The target was tryptophan synthase from Staphylococcus aureus.

Target sequence: MTKLFIPYIMGNKDLIENATLLSENGADIIEIGVPFSDPVADGPVIMEAGQQAIKQGITIDYIFEQLEKHGNQIKCQYVLMTYYNIICHYGEQAFFEKCRDTGVYGLIIPDLPFELSQRLKQQFSHYGVKIISLVAMTTDDNV

Starting antibody Fv, with heavy (HC) and light (LC) chains each numbered sequentially: VH: QVQLVESGGGLVKPGGSLRLSCAASGFTSPILFMTWIRQAPGQGLEWVSYIDLFIEEIYYADSVKGRFTISRDNAKNSLFLQMNSLRVEDTAVYYCARINPRNNMDVWGQGTTVTVSS VL: DIQMTQSPSSLSASVGDRVTITCRASQSIGDVLNWYQQKPGKAPKLLIYAASKLQSGVPSRFSGSGSGTDFTLTISSLQPEDFATYYCQQSFDISAYTFGQGTRLEIK

Folding the sequences together gives this model.
């Protein structure tokens, strides 16, 4: 059974440099965190990284801009980890369109109920952006 | 550099079977979306089948449902198209292609020829 | 299935001409439309995605426009290497991708 290397990085000013380096050093998929002020599902390390990115002024718009300009340097697929409120504030359709246009393979939305995830899949599947279960991403291949 | 190479084409009688292969090389991560497209002699492009290799979603064109089966090997280096109950109208060049996250076919193989004839 | 209809089916033009090819979808597909170029004996090559976005490495003389049901591919100044067959393709219905029938562009 082949194990996937799925490193996590916070969306910050070093996003493209870190993602490019990881993609050249064996990452199969890169998880990119979107900073959020109320990260109810984050552990202490991710929470601290998100607070530092917020201090730097990092927003979802910055992350999309960086991926639009430089995402072609990243040699593997990448996904966004974001809380649903960020998607709602951005606008659901515009968010999915932007994910498609910047090459985002999928979304991990820690606070998303199952029924809402099914609605999003039905409504936006044509953009090709997947809604990925935390079980599929975080389950150890050998557990 | 991702490269796709099709193989397994040939001449077969109506009602026969063939198995096409698509070998991927030059990539550092799994290809997540793969598709088969065919082109009959002198005709346009026709989509045949699609697979998402990570979430295991599979679709077929109506013209091939129940006769064709898309699958992958355990090493995830090859995609297969098992074609059963072949008909003369299945005669075509068969391409495999990657669908990227931007929902388009940005990498194509050079094709393999299938001829269904008595 | 979503039917894609291209016009014209064939076209003759000279180097330096402006060429326009149209594609009509049988229902609204938003901007989820791609354009491909195919030369004889070769696999197709992606030119335009999301109706208007230029694929990396494609010359800027190619452009796409439209949304909903009506789409256009434009070549602003035709070059010798542009003589090929062009296909539109919708990705709006991921369970049944469909191509237009193609437009063959020939040298006059």
């Amino acid at each position: 059974m082949t194990k996937l290397f799925i490193p996590y990085i916070m969306g910050n000013k070093d996003l493209i440099e870190n993602a490019t380096l990881l993609s050249e050093n064996g990452a199969d998929i890169i998880e990119i965190g979107v900073p959020f002020s109320d990260p109810v599902a984050d552990g202490p390390v991710i929470m601290e990284a998100g607070q530092q990115a917020i201090k730097q002024g990092i927003t979802i718009d910055y992350i999309f801009e960086q991926l639009e300009k430089h995402g072609n340097q990243i040699k593997c697929q990448y996904v966004l980890m974001t809380y649903y409120n960020i998607i709602c504030h951005y606008g659901e359709q515009a968010f999915f369109e932007k994910c498609r246009d910047t090459g985002v393979y999928g979304l991990i939305i820690p606070d998303l109920p199952f029924e809402l995830s099914q609605r999003l899949k039905q409504q936006f599947s044509h953009y090709g952006v997947k809604i990925i279960s935390l079980v599929a991403m975080t389950t150890d291949d050998n557990v | 550099q991702v490269q796709l190479v099709e193989s397994g084409g040939g001449l077969v009688k109506p009602g026969g079977s063939l198995r096409l292969s698509c070998a991927a090389s030059g990539f550092t991560s799994p290809i997540l979306f793969m598709t088969w497209i065919r082109q009959a002699p002198g005709q346009g492009l026709e989509w045949v089948s699609y697979i998402d290799l990570f979430i295991e979603e599979i679709y077929y064109a109506d013209s091939v449902k129940g006769r064709f089966t898309i699958s992958r090997d355990n090493a995830k280096n090859s995609l297969f198209l098992q074609m059963n109950s072949l008909r003369v109208e299945d005669t075509a060049v068969y391409y495999c292609a990657r669908i990227n996250p931007r929902n388009n076919m940005d990498v194509w193989g050079q094709g393999t020829t299938v001829t269904v004839s008595s | 299935d979503i039917q894609m209809t291209q016009s014209p089916s064939s076209l003759s033009a000279s180097v330096g001409d402006r060429v326009t090819i149209t594609c009509r979808a049988s229902q609204s597909i938003g901007d989820v439309l791609n354009w491909y170029q195919q030369k004889p004996g070769k696999a197709p090559k992606l030119l335009i995605y999301a109706a208007s976005k230029l694929q990396s490495g494609v010359p800027s003389r190619f452009s796409g426009s439209g949304s909903g049901t009506d789409f256009t591919l434009t070549i602003s100044s035709l070059q010798p290497e542009d003589f090929a067959t062009y296909y539109c393709q919708q990705s709006f219905d991921i369970s049944a991708y469909t191509f237009g029938q193609g437009t063959r562009l020939e040298i006059k």

All structures and outcomes here came from computation, and no affinity was measured.

The first candidate was HC L32->R, and computed binding went down. The leucine, in CDR-H1, had rested against target Q77 and Y105. With arginine, the complex could not be modelled reliably. A long, charged side chain was probably a poor substitute for a compact hydrophobic one beside the tyrosine ring.

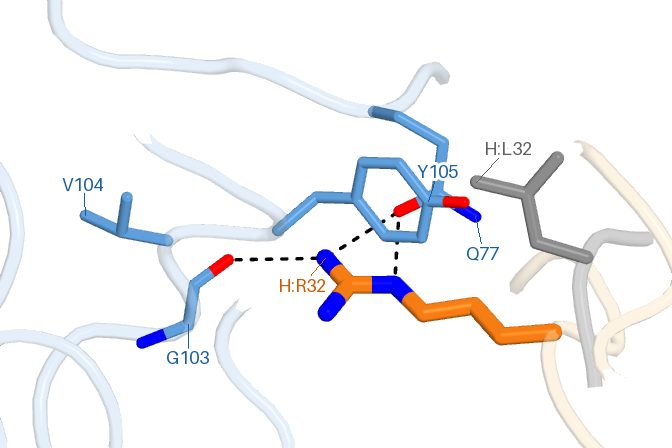
HC L32->R near target Q77, G103, V104 and Y105, with the old side chain gray, the new one orange and target residues blue. In every panel, a dashed line is a polar contact in that particular model; some don't hold up in repeat predictions, and the text doesn't count them.

LC Y49->F left predicted affinity about where it was. Neither residue at this framework position made lasting contact with the target, so the hydroxyl seemed dispensable. Elsewhere, HC P101 lost touch with target Q77. The starting design remained the incumbent.

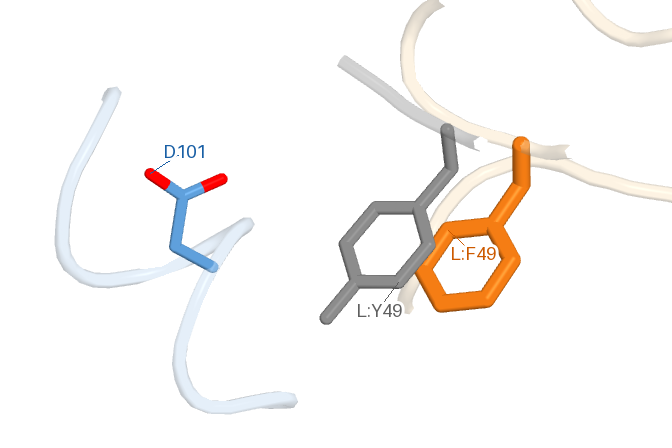
LC Y49->F, shown with target D101.

With HC P101->S in CDR-H3, computed binding held steady. Proline had lain against target Q77, G103 and Y105, whereas serine touched only G103 and hydrogen-bonded to its backbone. The new bond may have offset the lost packing. The substitution was not kept.

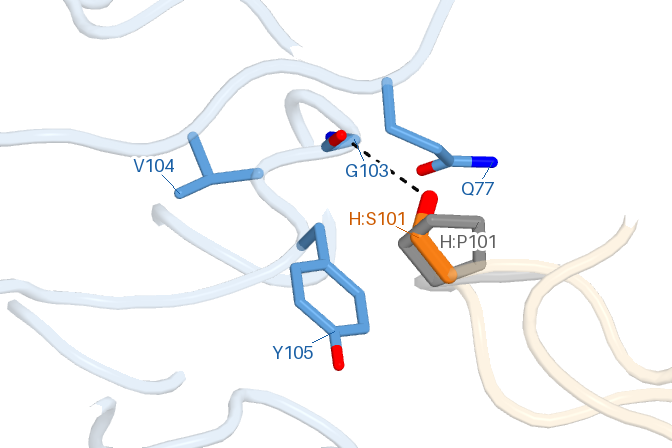
HC P101->S beside target Q77, G103, V104 and Y105.

LC S91->D, in CDR-L3, was expected to reduce affinity. Serine had only grazed target H126, and the aspartate variant yielded no dependable pose. So faint a contact did not explain the loss, though a charge may have been hard to accommodate at the base of this loop.

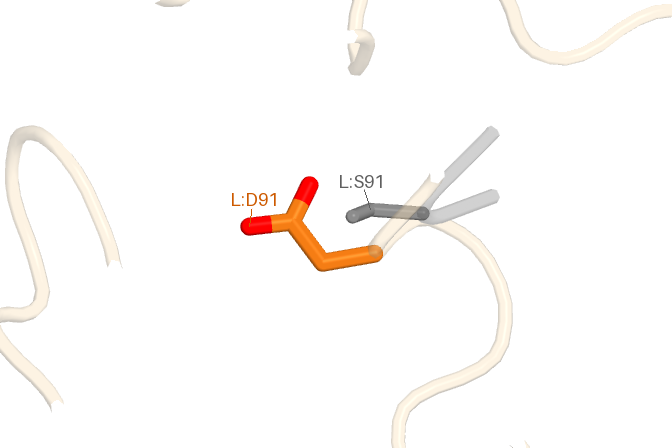
LC S91->D, with no target residue near enough to draw.

The next candidate combined HC S29->A, HC P30->V and LC V32->F, and predicted affinity rose. HC A29 kept the serine's contacts with target D28 and C76. HC V30 still lay against target D28, but also reached L4 and formed a backbone hydrogen bond to D28, plausibly using the amide hydrogen that proline lacks. In CDR-L1, valine had merely brushed target R100 and H126, while the larger F32 ring settled against both and against Y127. No single substitution could be credited, and all three entered the new incumbent.

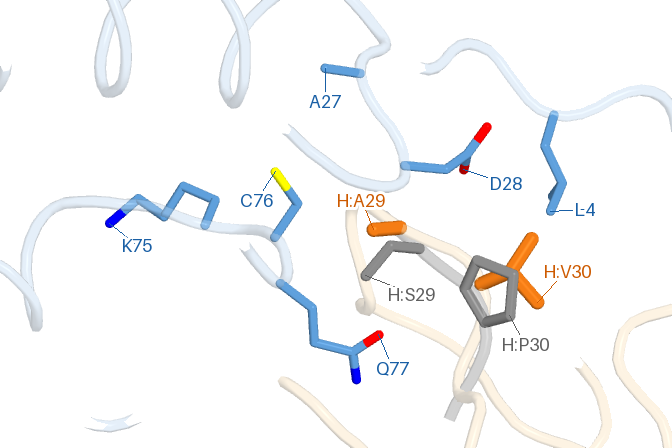
HC S29->A and HC P30->V among target L4, A27, D28, K75, C76 and Q77.

After LC F32->Y, computed binding went down. Tyrosine retained the packing on target R100, H126 and Y127 and added hydrogen bonds to R100 and the H126 backbone. Elsewhere, however, HC T28 lost its bond to the target K75 backbone, HC A29 left target D28, and HC P101 left target Y105. Satisfying the hydroxyl may have shifted the Fv at the heavy chain's expense, and F32 stayed.

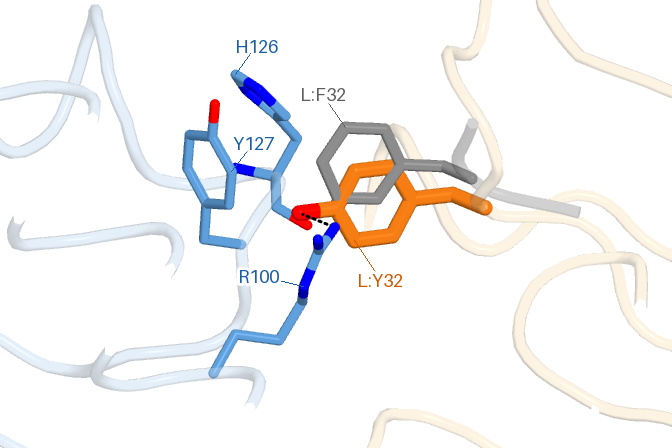
LC F32->Y against target R100, H126 and Y127.

HC R102->K, in CDR-H3, made no real difference to predicted affinity. Lysine kept the positive charge and the contact with target G103 but lacked arginine's hydrogen bond to the target D101 backbone. Meanwhile, HC V30 gained a backbone bond to target Q77. The incumbent kept its arginine.

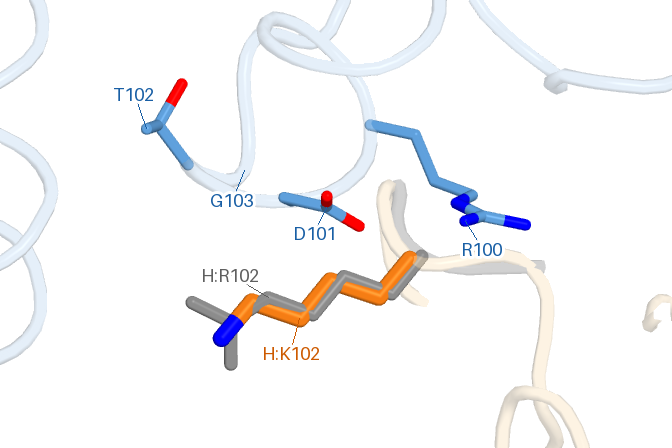
HC R102->K near target R100, D101, T102 and G103.

HC T28->S, HC P101->D and LC D31->Y were tried together, and predicted affinity fell sharply. In the incumbent, HC T28 had touched target K75 and bonded to its backbone, and HC P101 had covered target G103 and Y105. LC D31 had formed a salt bridge with target R100, despite the like charge of target E97 nearby. The variant could not be placed with confidence. Removing that bridge or setting a carboxylate against the tyrosine could each have hurt, but the effects were not separable.

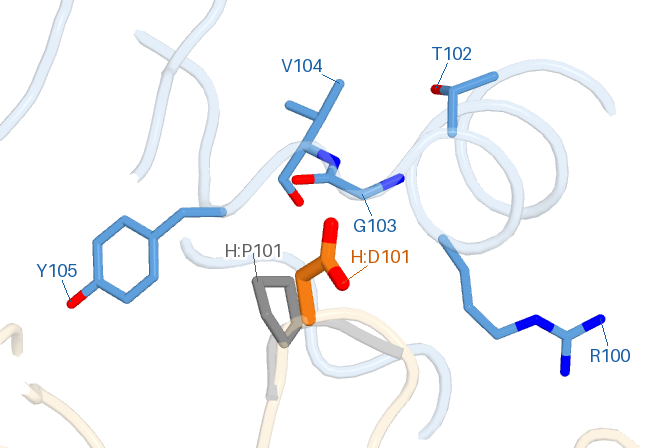
HC P101->D laid onto the incumbent's pose, with target R100, T102, G103, V104 and Y105.

Reversing a charge with HC R102->E was expected to reduce affinity. Arginine's backbone bond and packing gave way to glancing contacts with target R100, D101 and G103, and HC P101 came off target Y105. Since lysine had been tolerated, the site appeared to prefer a positive charge, which would suit the backbone carbonyls and acidic D101 of the target.

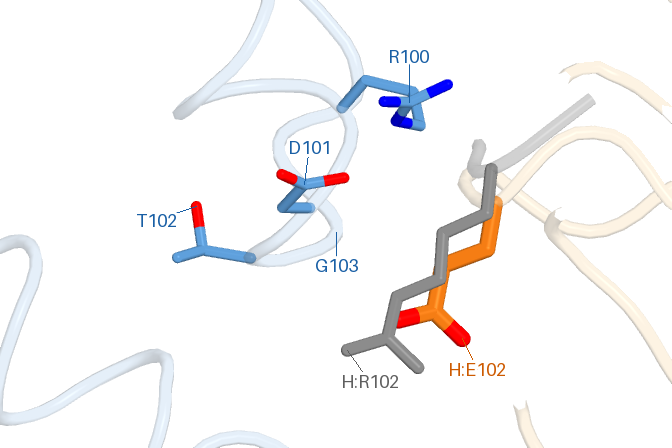
HC R102->E near target R100, D101, T102 and G103.

Computed binding went up with HC N103->L. This CDR-H3 asparagine had hydrogen-bonded to the backbone of target H126, whereas leucine nestled against target Y127 and G128. Covering that surface with a nonpolar side chain was apparently worth more than the bond, even though HC T28 also lost its bond to target K75. This candidate became the incumbent.

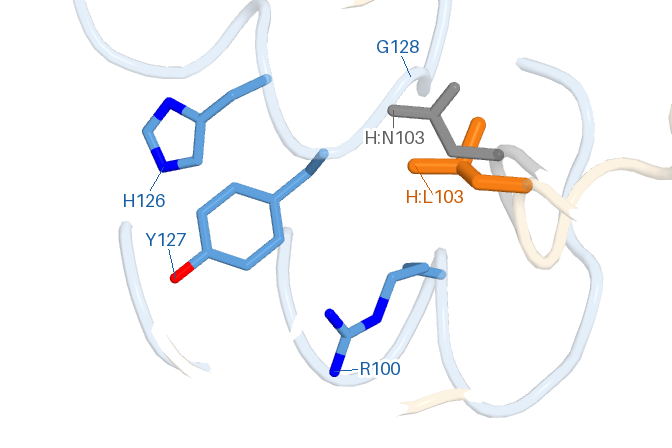
HC N103->L beside target R100, H126, Y127 and G128.

LC S91->T was expected to enhance affinity, and it was carried forward. Like serine, threonine only skimmed target H126, so direct contact did not explain the gain. Elsewhere, HC R102 added a bond to the target T102 backbone and LC I94 met target S125, while HC F33 left target Y105 and K130. The extra methyl group may have adjusted the loops while avoiding the charge that aspartate had introduced.

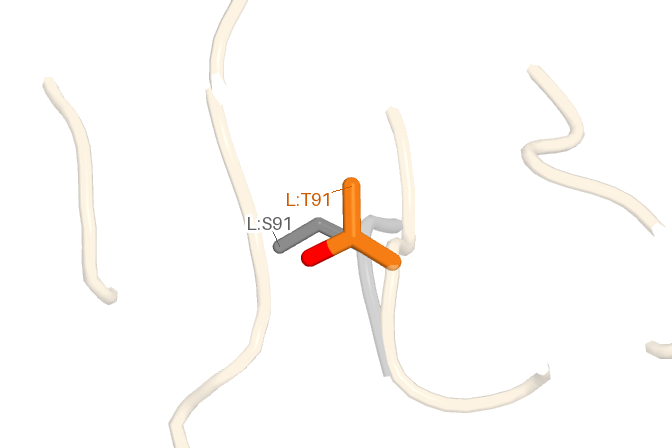
LC S91->T, with no target residue within drawing range.

When CDR-H2 received HC I55->V, predicted affinity fell steeply. Isoleucine had leaned on target K130, but valine, one carbon smaller, had no stable partner. HC D52 also lost its hydrogen bond and packing with target Y105. HC T28 switched from the backbone of target S23 to that of K75, and HC F33 returned to target Y105 and K130. The longer side chain probably helped hold the incumbent's pose.

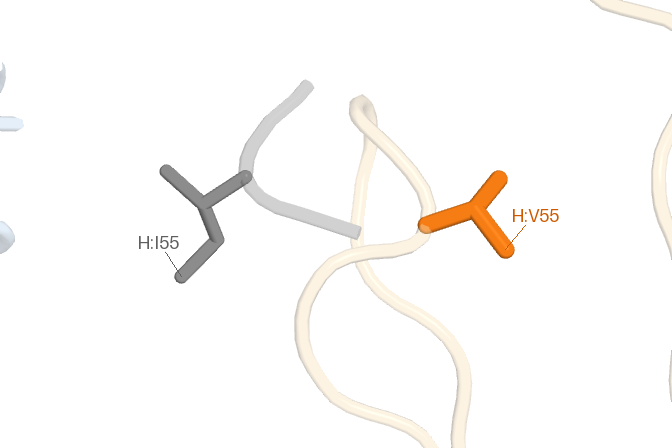
HC I55->V, with the old binder laid onto the new pose and no target residue close enough to draw.

Another candidate joined HC I55->V with HC R102->K and LC I94->T, and computed binding went down. HC V55 again missed target K130, with similar shifts at HC T28, F33 and D52. HC K102 still touched target T102 and G103 but lacked arginine's backbone bonds. LC T94 contacted target H126, where isoleucine had met S125. Given its effect alone, the valine was the likeliest cause, and none of the three was kept.

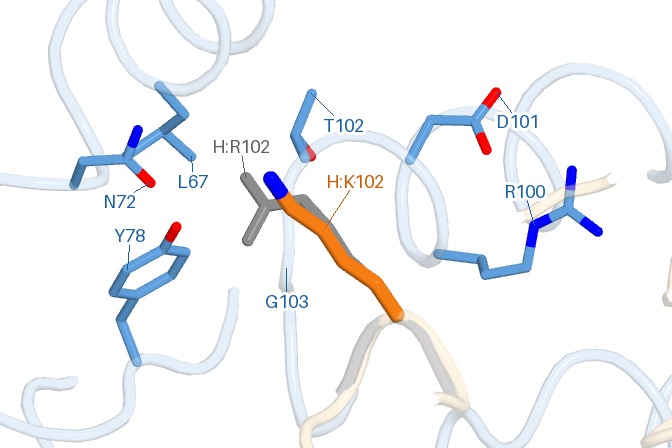
HC R102->K with target L67, N72, Y78, R100, D101, T102 and G103.

Predicted affinity was essentially unchanged by LC G30->E in CDR-L1. Glycine had had no regular target partner, and glutamate only brushed target H126 and Y127, while LC I94 picked up H126. The position seemed peripheral, and the incumbent stood.

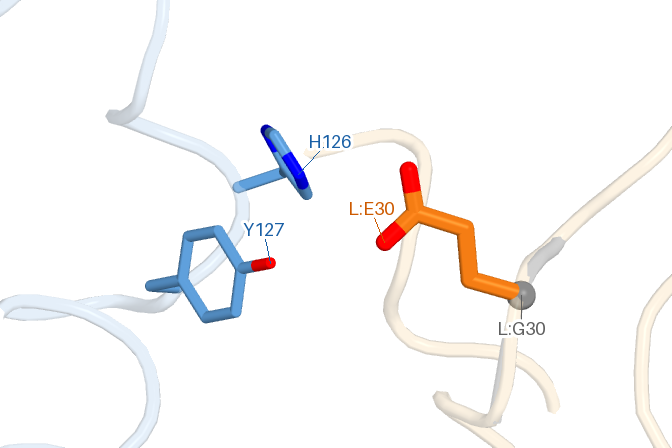
LC G30->E near target H126 and Y127.

HC R102->K was then tried alone on this incumbent, and computed binding again stayed level. Lysine preserved the packing on target T102 and G103 without the bonds to the D101 and T102 backbone. Charge and reach thus appeared to matter more than those bonds. Arginine was retained.

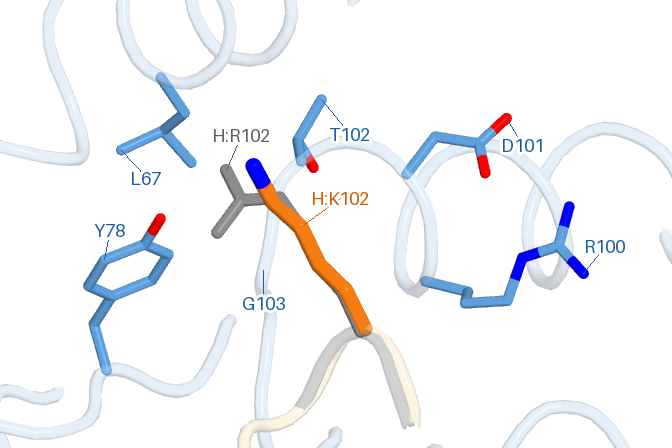
HC R102->K with target L67, Y78, R100, D101, T102 and G103.

The best design carried HC S29->A, HC P30->V, HC N103->L, LC V32->F and LC S91->T. Its interface was modelled with confidence, and its predicted affinity was far above that of the starting design.

Final sequence: VH: QVQLVESGGGLVKPGGSLRLSCAASGFTAVILFMTWIRQAPGQGLEWVSYIDLFIEEIYYADSVKGRFTISRDNAKNSLFLQMNSLRVEDTAVYYCARINPRLNMDVWGQGTTVTVSS VL: DIQMTQSPSSLSASVGDRVTITCRASQSIGDFLNWYQQKPGKAPKLLIYAASKLQSGVPSRFSGSGSGTDFTLTISSLQPEDFATYYCQQTFDISAYTFGQGTRLEIK

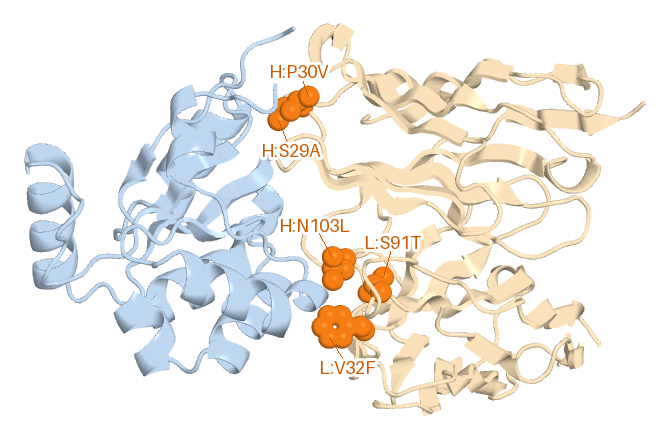
The whole final complex, with the target pale blue, the binder pale orange and side chains that differ from the start as orange spheres.

Overall, the predictions favored nonpolar packing on two areas of the target. In one, HC A29, V30, L32 and F54 covered the surface around target L4, D28, Q77 and Y105, with F54, which was never varied, extending to target I6, I29, I132, A136 and M137. In the other, HC L103 and LC F32 and F92 covered target H126 to G128. The models also favored the full reach of isoleucine at HC 55 toward target K130, a long positive side chain at HC 102, and small, neutral threonine at LC 91.

Polar contacts completed the modelled interface. HC E57 paired with target K130, LC D31 with target R100 and LC K53 with target D101, while HC D52 hydrogen-bonded to target Y105, although none of these binder residues was tested alone. The predictions argued against arginine at HC 32, an acid at HC 102 or LC 91, shortening HC I55, and adding a hydroxyl to LC F32, even though it brought new hydrogen bonds.